# Working through a nitrogenase minibinder, one swap at a time

The target here is a bacterial nitrogenase sequence, possibly just one domain of the protein. Nitrogenase is the enzyme that turns atmospheric nitrogen into ammonia. The binder is an 88-residue minibinder. Everything below, poses and outcomes alike, was computed by structure prediction; nothing was measured in a lab.

Target sequence: MCFFVAVFAANNIARGVLKYAHSGGVRLGGLICNSRKVDREVELIETLAKRLNTQMIHFVPRDNIVQHAELRRMTVNEYAPDSNQAKEYATLAEKIINNKNLAIPTPLEMDELEALLVEFGILDDDTKHADIIGKKAEEVPAT

Starting binder: QSSSSPSSAILVIVFVDADDDDGDDDVINARNLARSLKKELKKLVDDDVDVRVVVVFKNKPSDAFRAIAAVSGAKASVRVVLDPSSSQ

Co-folded model of the target and the binder:
Amino acid sequence: MCFFVAVFAANNIARGVLKYAHSGGVRLGGLICNSRKVDREVELIETLAKRLNTQMIHFVPRDNIVQHAELRRMTVNEYAPDSNQAKEYATLAEKIINNKNLAIPTPLEMDELEALLVEFGILDDDTKHADIIGKKAEEVPAT
Amino acid sequence: QSSSSPSSAILVIVFVDADDDDGDDDVINARNLARSLKKELKKLVDDDVDVRVVVVFKNKPSDAFRAIAAVSGAKASVRVVLDPSSSQ
Repeated sequence: MCFFVAVFAANNIARGVLKYAHSGGVRLGGLICNSRKVDREVELIETLAKRLNTQMIHFVPRDNIVQHAELRRMTVNEYAPDSNQAKEYATLAEKIINNKNLAIPTPLEMDELEALLVEFGILDDDTKHADIIGKKAEEVPAT
Repeated sequence: QSSSSPSSAILVIVFVDADDDDGDDDVINARNLARSLKKELKKLVDDDVDVRVVVVFKNKPSDAFRAIAAVSGAKASVRVVLDPSSSQ
């Protein structure tokens, strides 16, 4: 359930970027996969990024050092500057700054987004599909 | 002086689909990522590089829309949006 909402929200943000692309000069540099330990999460986010006319910039792994830093009210870079997690954040920052691949995104229609989620086993064709279609799944900020 | 350097905004989006519980591991990881990334980016952009970074903490479309609108008219900023209530 919750991972579906994250994918839907990413698509809505892409619609927001598209809305301001001409008037505000906003571009989409890509998506970041912050690991939730979900099977095929990287493959899903890479596929979504390609469909949105963008890229997955970086995968940030889950590491318990984050919880240790939080207990000290510190960032990982302050708490454990030589850790693998601190290196992941530094690498991500360099990728963002050096990223020349800025694009106007191509948001998916609702049926395309649902088909993607069914392909990755996040939605069932039965109950979950009917629940999502029967809810306020359509976002219409342009209308 | 690089007021003519920036040609486009860079929008970086971090999604966390989590309850509003501060003890949630997904929320903790997203918050630490956003803070850590902001600190690392500041090391790299103090050379007058115009980089606009929007990190959306909550999975709420209206908040994301508001954050995108806020940076679309700005000339230069580094902006991290963790949570509408935490942006004060």

The site combines several target helices with a strand. One helix offers small and greasy residues (V5, A6, A9, I13, V17, Y20), and the strand runs from V26 to N34. A second helical stretch mixes V66 with polar Q67, E70, N77 and E78, and a third presents Y89, A93, I96 and I97. R36 and R62 add positive charge.

In the starting model, the binder's helix 1 did much of the work. Its D26 paired with the target's R36 and R62, R35 with E70, and K39 with E78, while L37, L41 and L44 covered the A93/I97 patch. Helix 2 placed A64, F65, I68 and A69 near the target's I13, G16 and Y20.

Each variant below is compared with the parent sequence, meaning the best design up to that point.

## 1. D83->I

This swap, in the loop after strand 3, is predicted to be very helpful: the variant came out far ahead and became the new parent sequence. D83 had made no steady contact with the target, whereas I83 sat against the target's N34 and R36. The whole pose also shifted, bringing the binder's F15 onto V5 and A6. One inference is that an uncharged side chain settles more easily here than a charged one, though the shift makes the gain hard to pin on one contact.

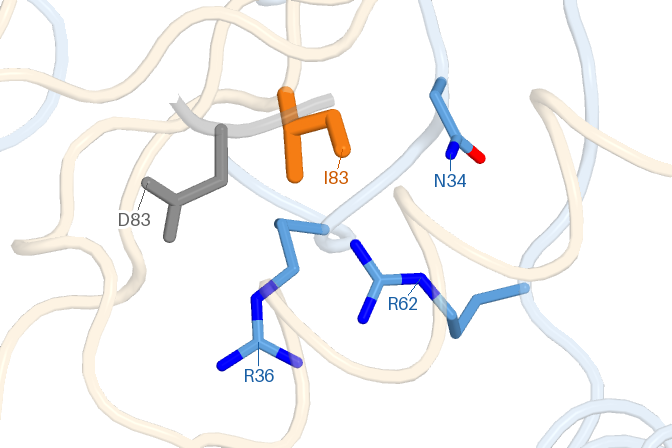
D83->I with the old binder laid onto the new pose, near target residues N34, R36 and R62; the old side chain is gray, the new one orange and the target's residues blue. Only one of the repeated predictions is pictured each time, with dashes for its possible hydrogen bonds; only those that persist from model to model count as bonds in the text.

## 2. I68->V

This helix 2 swap was far inferior by the score, so the parent sequence stayed. I68 had rested on the target's G16, V17 and Y20. V68 kept the first two and reached I13, but lost Y20. Valine is one carbon smaller, so it probably filled this greasy pocket less well. The pose moved too, and F15 lost its contacts with V5 and A9.

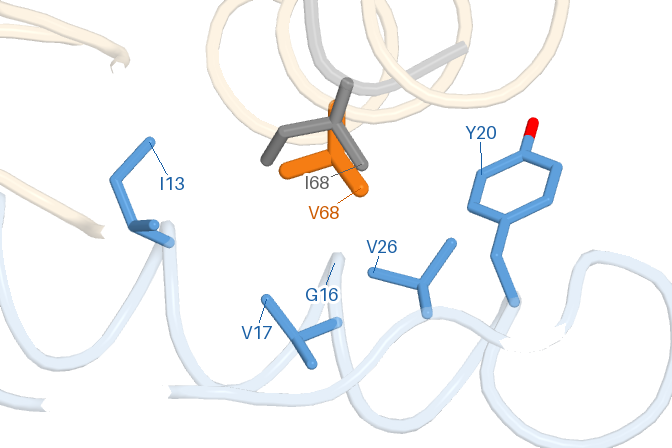
I68->V, with target residues I13, G16, V17, Y20 and V26.

## 3. E40->V and L44->N

Both swaps were on helix 1, and together they are predicted to be very harmful; the parent sequence was kept. E40 had hydrogen-bonded to the target's N77 and leaned on A90, while L44 had covered A93, E94 and I97. The model of this variant was too uncertain to give trustworthy new contacts. Putting polar asparagine against a largely greasy patch is a likely problem, but the pair was never separated, so neither swap can be blamed alone.

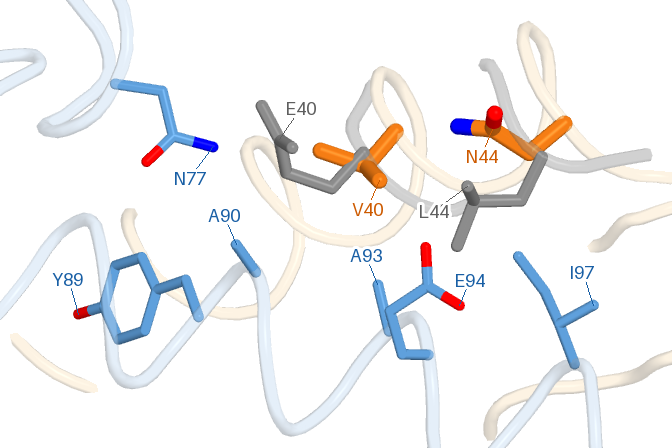
E40->V and L44->N, with target residues N77, Y89, A90, A93, E94 and I97.

## 4. V45->I

V45 sits in the loop just after helix 1, and this swap left predicted binding greatly reduced. The parent sequence did not change. Oddly, both valine and isoleucine touched the target's I97, so the local contact doesn't explain the drop. What did change was the overall pose: F15 came away from V5 and A6, and F65 from N12. Whether those losses caused the result or merely accompanied it is unclear.

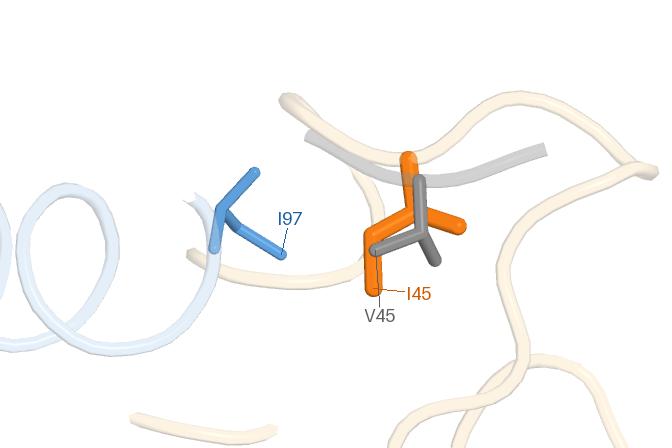
V45->I, with target residue I97.

## 5. N32->Q and R79->G

This variant paired a helix 1 swap with one on strand 3, and it came out ahead in the prediction, becoming the new parent sequence. N32 had touched the target's V66 and hydrogen-bonded to E70 and to the backbone of M74 and V76. Q32 kept all of that and added contact with T75 and V76, which fits glutamine's longer side chain. R79 had lain against G29, I32 and I96, among others; G79 only grazed G30. Nearby, the binder's A76 gained backbone pairing with G25 as G73 lost its pairing with G24. The two swaps were not tested apart, so the credit is shared.

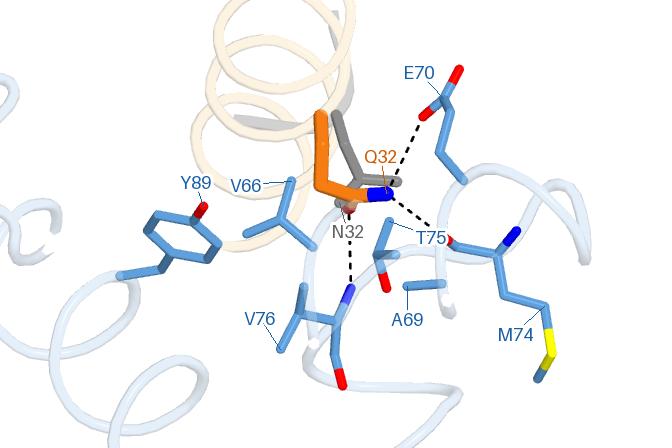
N32->Q, with target residues V66, A69, E70, M74, T75, V76 and Y89.

## 6. N29->E and I83->S

With one swap on helix 1 and one in the loop after strand 3, this variant left predicted binding about unchanged, and the parent sequence stayed. E29 kept the hydrogen bond to the target's N34 and traded contact with R62 for a salt bridge to R36, a natural match of opposite charges. S83 gave up isoleucine's greasy contact with N34 but hydrogen-bonded to N34 and R36. Position 83 therefore may not need a greasy residue, although a gain from E29 could be masking a loss.

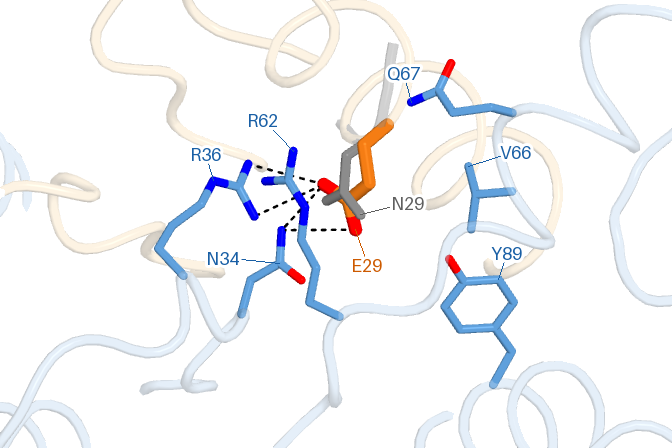
N29->E, with target residues N34, R36, R62, V66, Q67 and Y89.

## 7. I10->Y and I68->H

I10 lies on strand 1 and I68 on helix 2. Together these swaps were inferior by the score, and the parent sequence was retained. Y10 actually gained contact, resting on the target's I96 and I97 where I10 had only brushed them. H68, however, merely grazed G16 and Y20 and lost V17. Histidine is more polar than isoleucine, which probably suits this greasy spot poorly, but the pairing leaves the blame unproven.

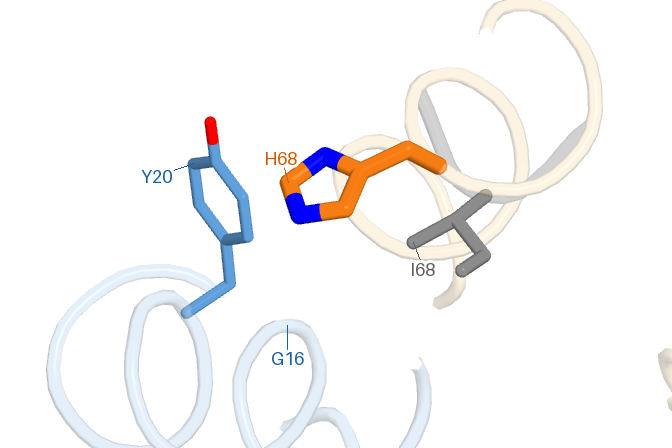
I68->H with the old binder laid onto the new pose, near target residues G16 and Y20.

## 8. K39->F

Predicted binding was essentially unchanged by this helix 1 swap, so the parent sequence carried on. K39 had formed a salt bridge with the target's E78; F39 gave that up and lay against N77 instead. The new contact may have made up for the lost charge pair, which in any case does not look essential in the model.

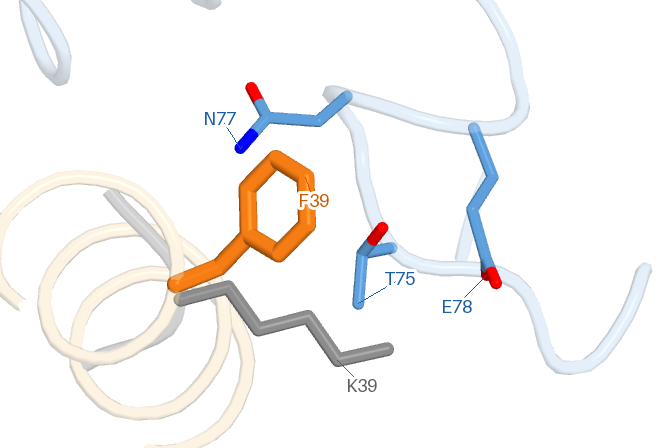
K39->F, with target residues T75, N77 and E78.

## 9. L41->F

Also on helix 1, this swap is predicted to be harmless, and the parent sequence stayed. Leucine and phenylalanine both covered the target's A93, I96 and I97, and the neighboring E40 picked up contact with A93. Both side chains are large and greasy, which probably explains why either would do.

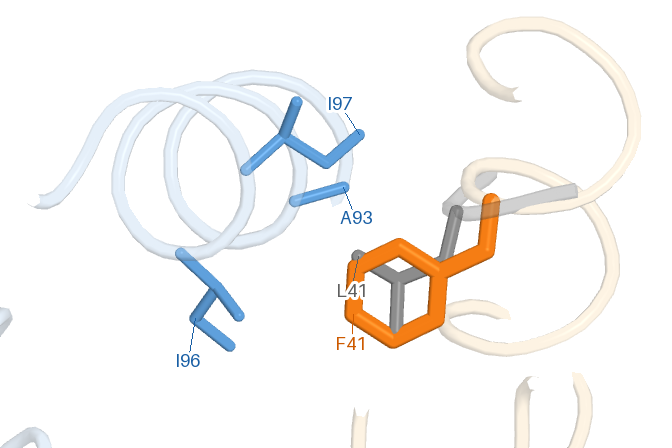
L41->F, with target residues A93, I96 and I97.

## 10. R31->Y and K75->D

The score barely moved for this combination of a helix 1 swap and a strand 3 swap, and the parent sequence was unaltered. Position 31 had no steady target contact before or after. Position 75 only skimmed the target's G25 either way, even with its charge reversed. With so little contact at stake, a flat result is unsurprising.

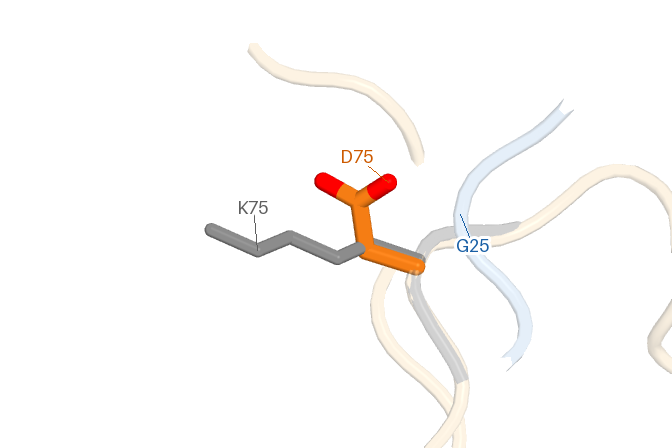
K75->D, with target residue G25.

## 11. D25->N and A74->K

D25 is at the start of helix 1 and A74 is in the loop before strand 3. Swapping both made no real difference to predicted binding, and the parent sequence stood. Position 25 lightly touched the target's R62 and Q67 in both versions, and position 74 did the same with G25 and V26. Removing a negative charge near R62 might have been expected to cost something, but the contact was slight to begin with.

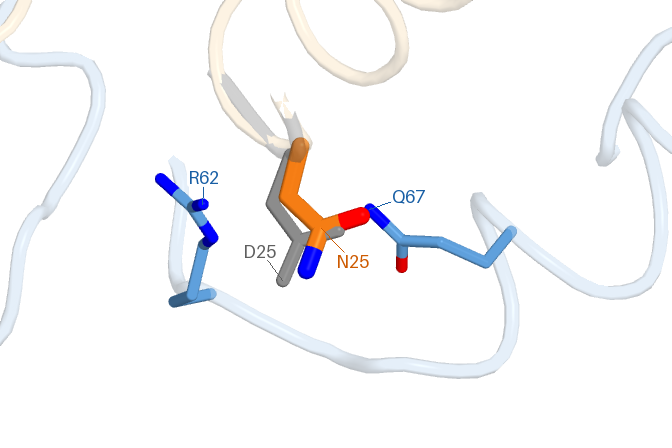
D25->N, with target residues R62 and Q67.

## 12. P84->I

This loop swap came out level with the parent sequence, which was kept. P84 had rested on the target's C33, R36 and E41. I84 held on to E41 but exchanged the other two for L44 and I45. One set of contacts seems to have substituted for the other.

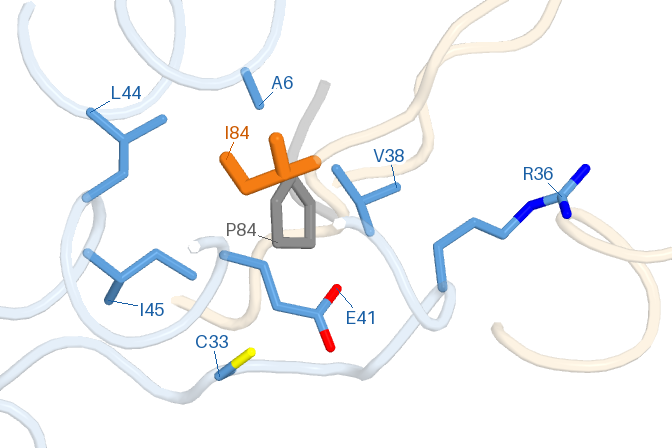
P84->I, with target residues A6, C33, R36, V38, E41, L44 and I45.

## 13. L44->M and S85->F

One swap was on helix 1, the other in the loop near the binder's end. Predicted binding held steady, and the parent sequence did not change. M44 kept the target's A93, E94 and I97 and added A90; methionine, like leucine, is sizeable and greasy. S85 had only skimmed C2 and F3, while F85 lay against V38, E41, L44 and I122. That sizeable new contact brought no visible benefit.

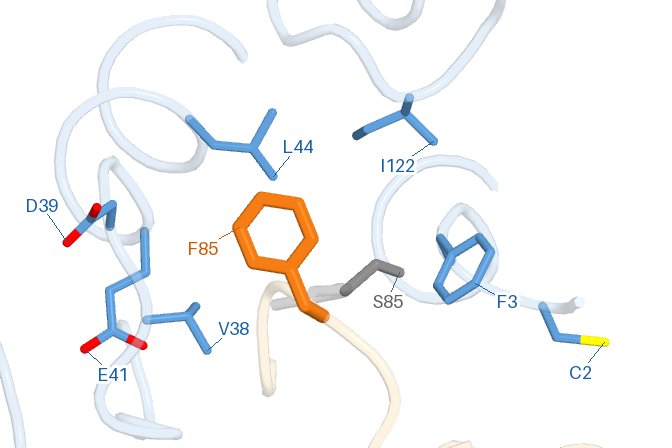
S85->F, with target residues C2, F3, V38, D39, E41, L44 and I122.

## 14. F15->Y

On strand 1, this swap is predicted to be neutral, leaving the parent sequence in place. F15 had touched the target's V5, A6 and A9; Y15 kept the two alanines and lost V5. The aromatic ring was preserved, and the added hydroxyl apparently did no harm.

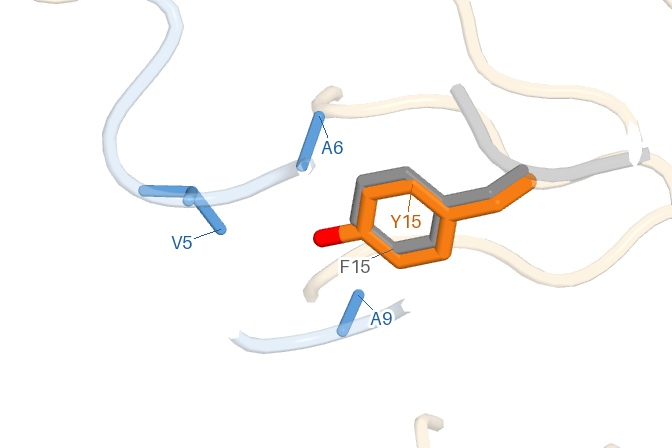
F15->Y, with target residues V5, A6 and A9.

## 15. L82->F

This strand 3 swap scored about the same as the parent sequence, which stayed. F82 kept the target's A6 and A10 and added V7, L31 and I45, while backbone pairing with I32 and N34 was intact. The bulkier ring found more to touch, yet the prediction gave it no extra credit.

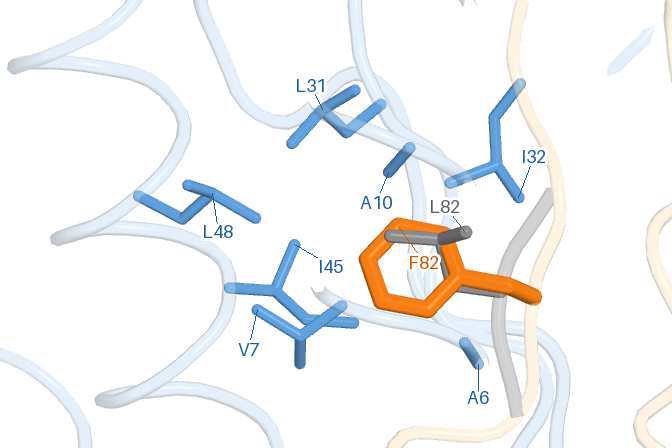
L82->F, with target residues A6, V7, A10, L31, I32, I45 and L48.

## 16. A64->V and A76->L

Placed on helix 2 and strand 3, these swaps left predicted binding reduced, and the parent sequence was kept. V64 still rested on the target's I13, as A64 had. A76 had paired backbone to backbone with G25 and R27 and touched V26; L76 only grazed G25. Leucine's extra bulk may have disturbed that pairing, though V64 was never tested alone.

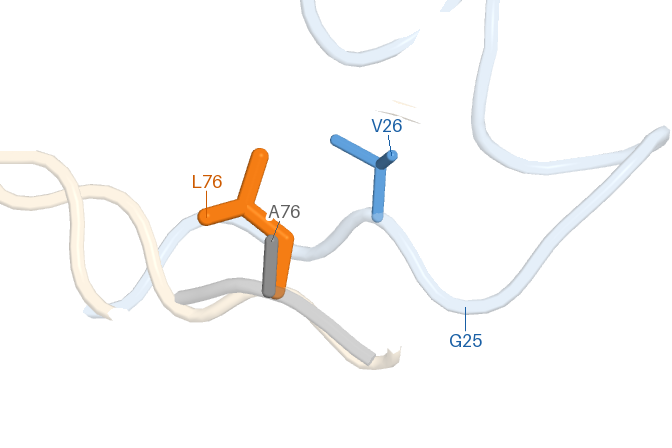
A76->L, with target residues G25 and V26.

## 17. F15->M

Back on strand 1, this swap was neither superior nor inferior by the score, and the parent sequence remained. M15 lost the target's V5 and A6, kept A9 and gained I13, while I83 let go of N34. Methionine is also greasy and fairly large, so an aromatic ring does not appear necessary here.

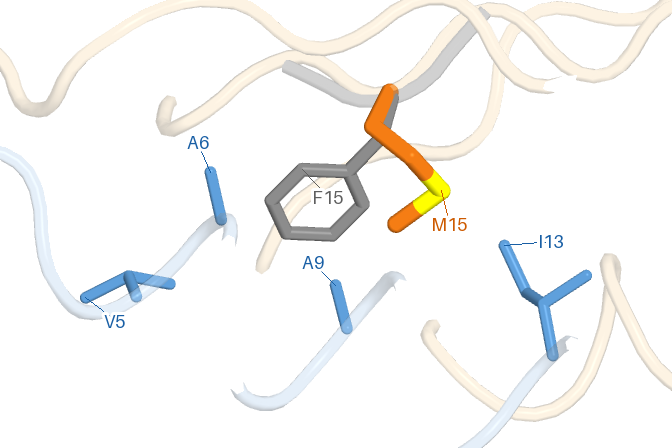
F15->M, with target residues V5, A6, A9 and I13.

## 18. N29->Q and I83->V

This pair, on helix 1 and in the loop after strand 3, is predicted to be harmless overall, so the parent sequence stayed. Q29 lost the hydrogen bond to the target's N34 but kept R62, added V66 and hydrogen-bonded to the backbone of D63. V83 kept N34 and lost R36. Elsewhere, D25 gained a hydrogen bond to Q67 and S86 one to R36, which may have balanced the losses.

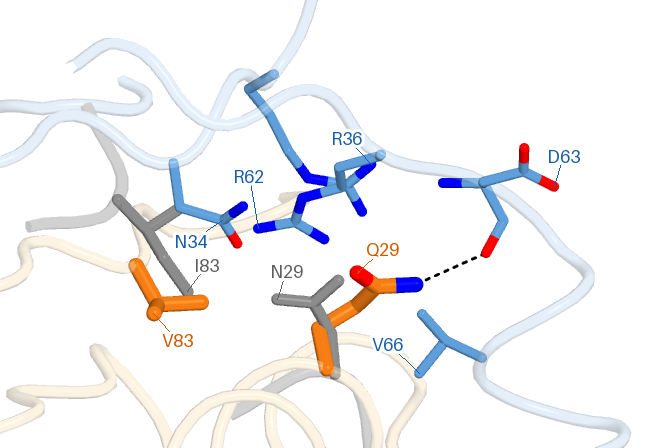
N29->Q and I83->V, with target residues N34, R36, R62, D63 and V66.

## 19. S85->V

Predicted binding did not shift appreciably with this loop swap, and the parent sequence was retained. V85 skimmed the target's C2 and F3 much as serine had, adding only a light touch on R36. Such weak contact probably gives the side chain little influence.

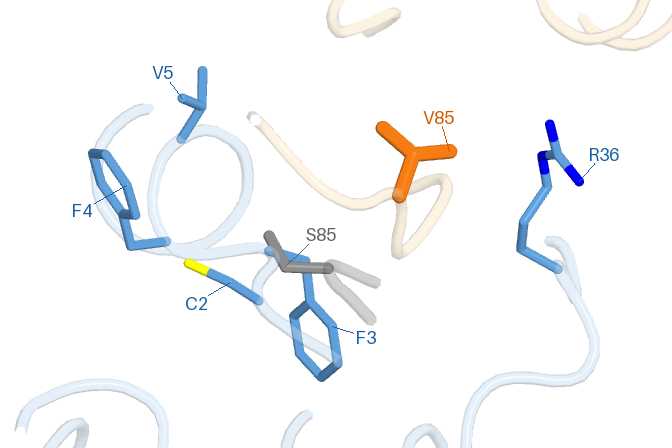
S85->V, with target residues C2, F3, F4, V5 and R36.

## The best design

The overall best was the variant from section 5, carrying D83->I, N32->Q and R79->G. It is predicted to be far superior to the starting binder, with a confidently modelled interface.

Final binder: QSSSSPSSAILVIVFVDADDDDGDDDVINARQLARSLKKELKKLVDDDVDVRVVVVFKNKPSDAFRAIAAVSGAKASVGVVLIPSSSQ

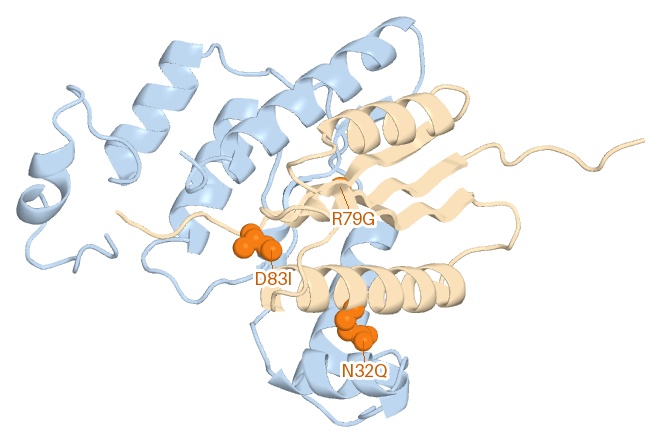
The whole final complex, with the target pale blue, the binder pale orange and the side chains that differ from the start shown as orange spheres.

## What this target wants from a binder

The predictions favor a helix 1 that is greasy where it meets the target's A93, I96 and I97. Large nonpolar residues worked at 41 (L or F) and at 44 (L, or M alongside another swap). Avoid asparagine at 44, with the caveat that it was tried only together with E40->V.

At 32, glutamine suits the polar stretch around E70 and T75, although its gain arrived with R79->G. In the model, D26 answers R36 and R62, and R35 answers E70; neither was tested by a swap. The K39 salt bridge looks replaceable.

On helix 2, keep isoleucine at 68, facing G16, V17 and Y20. Valine was much worse there, and histidine was worse in company with I10->Y. Leave V45 alone too, even though its contacts don't say why.

Strand 3 pairs its backbone with the target's strand, from G25 to N34. Small A76 fits that pairing, and leucine there is best avoided, with some doubt because A64->V came along. Position 82 accepts L or F.

At 83, choose an uncharged residue: isoleucine was far better than aspartate, while serine and valine held level, each beside a change at 29. Position 15 accepts F, Y or M. Positions 84 and 85 tolerated every swap tried, so they are poor places to look for large predicted gains.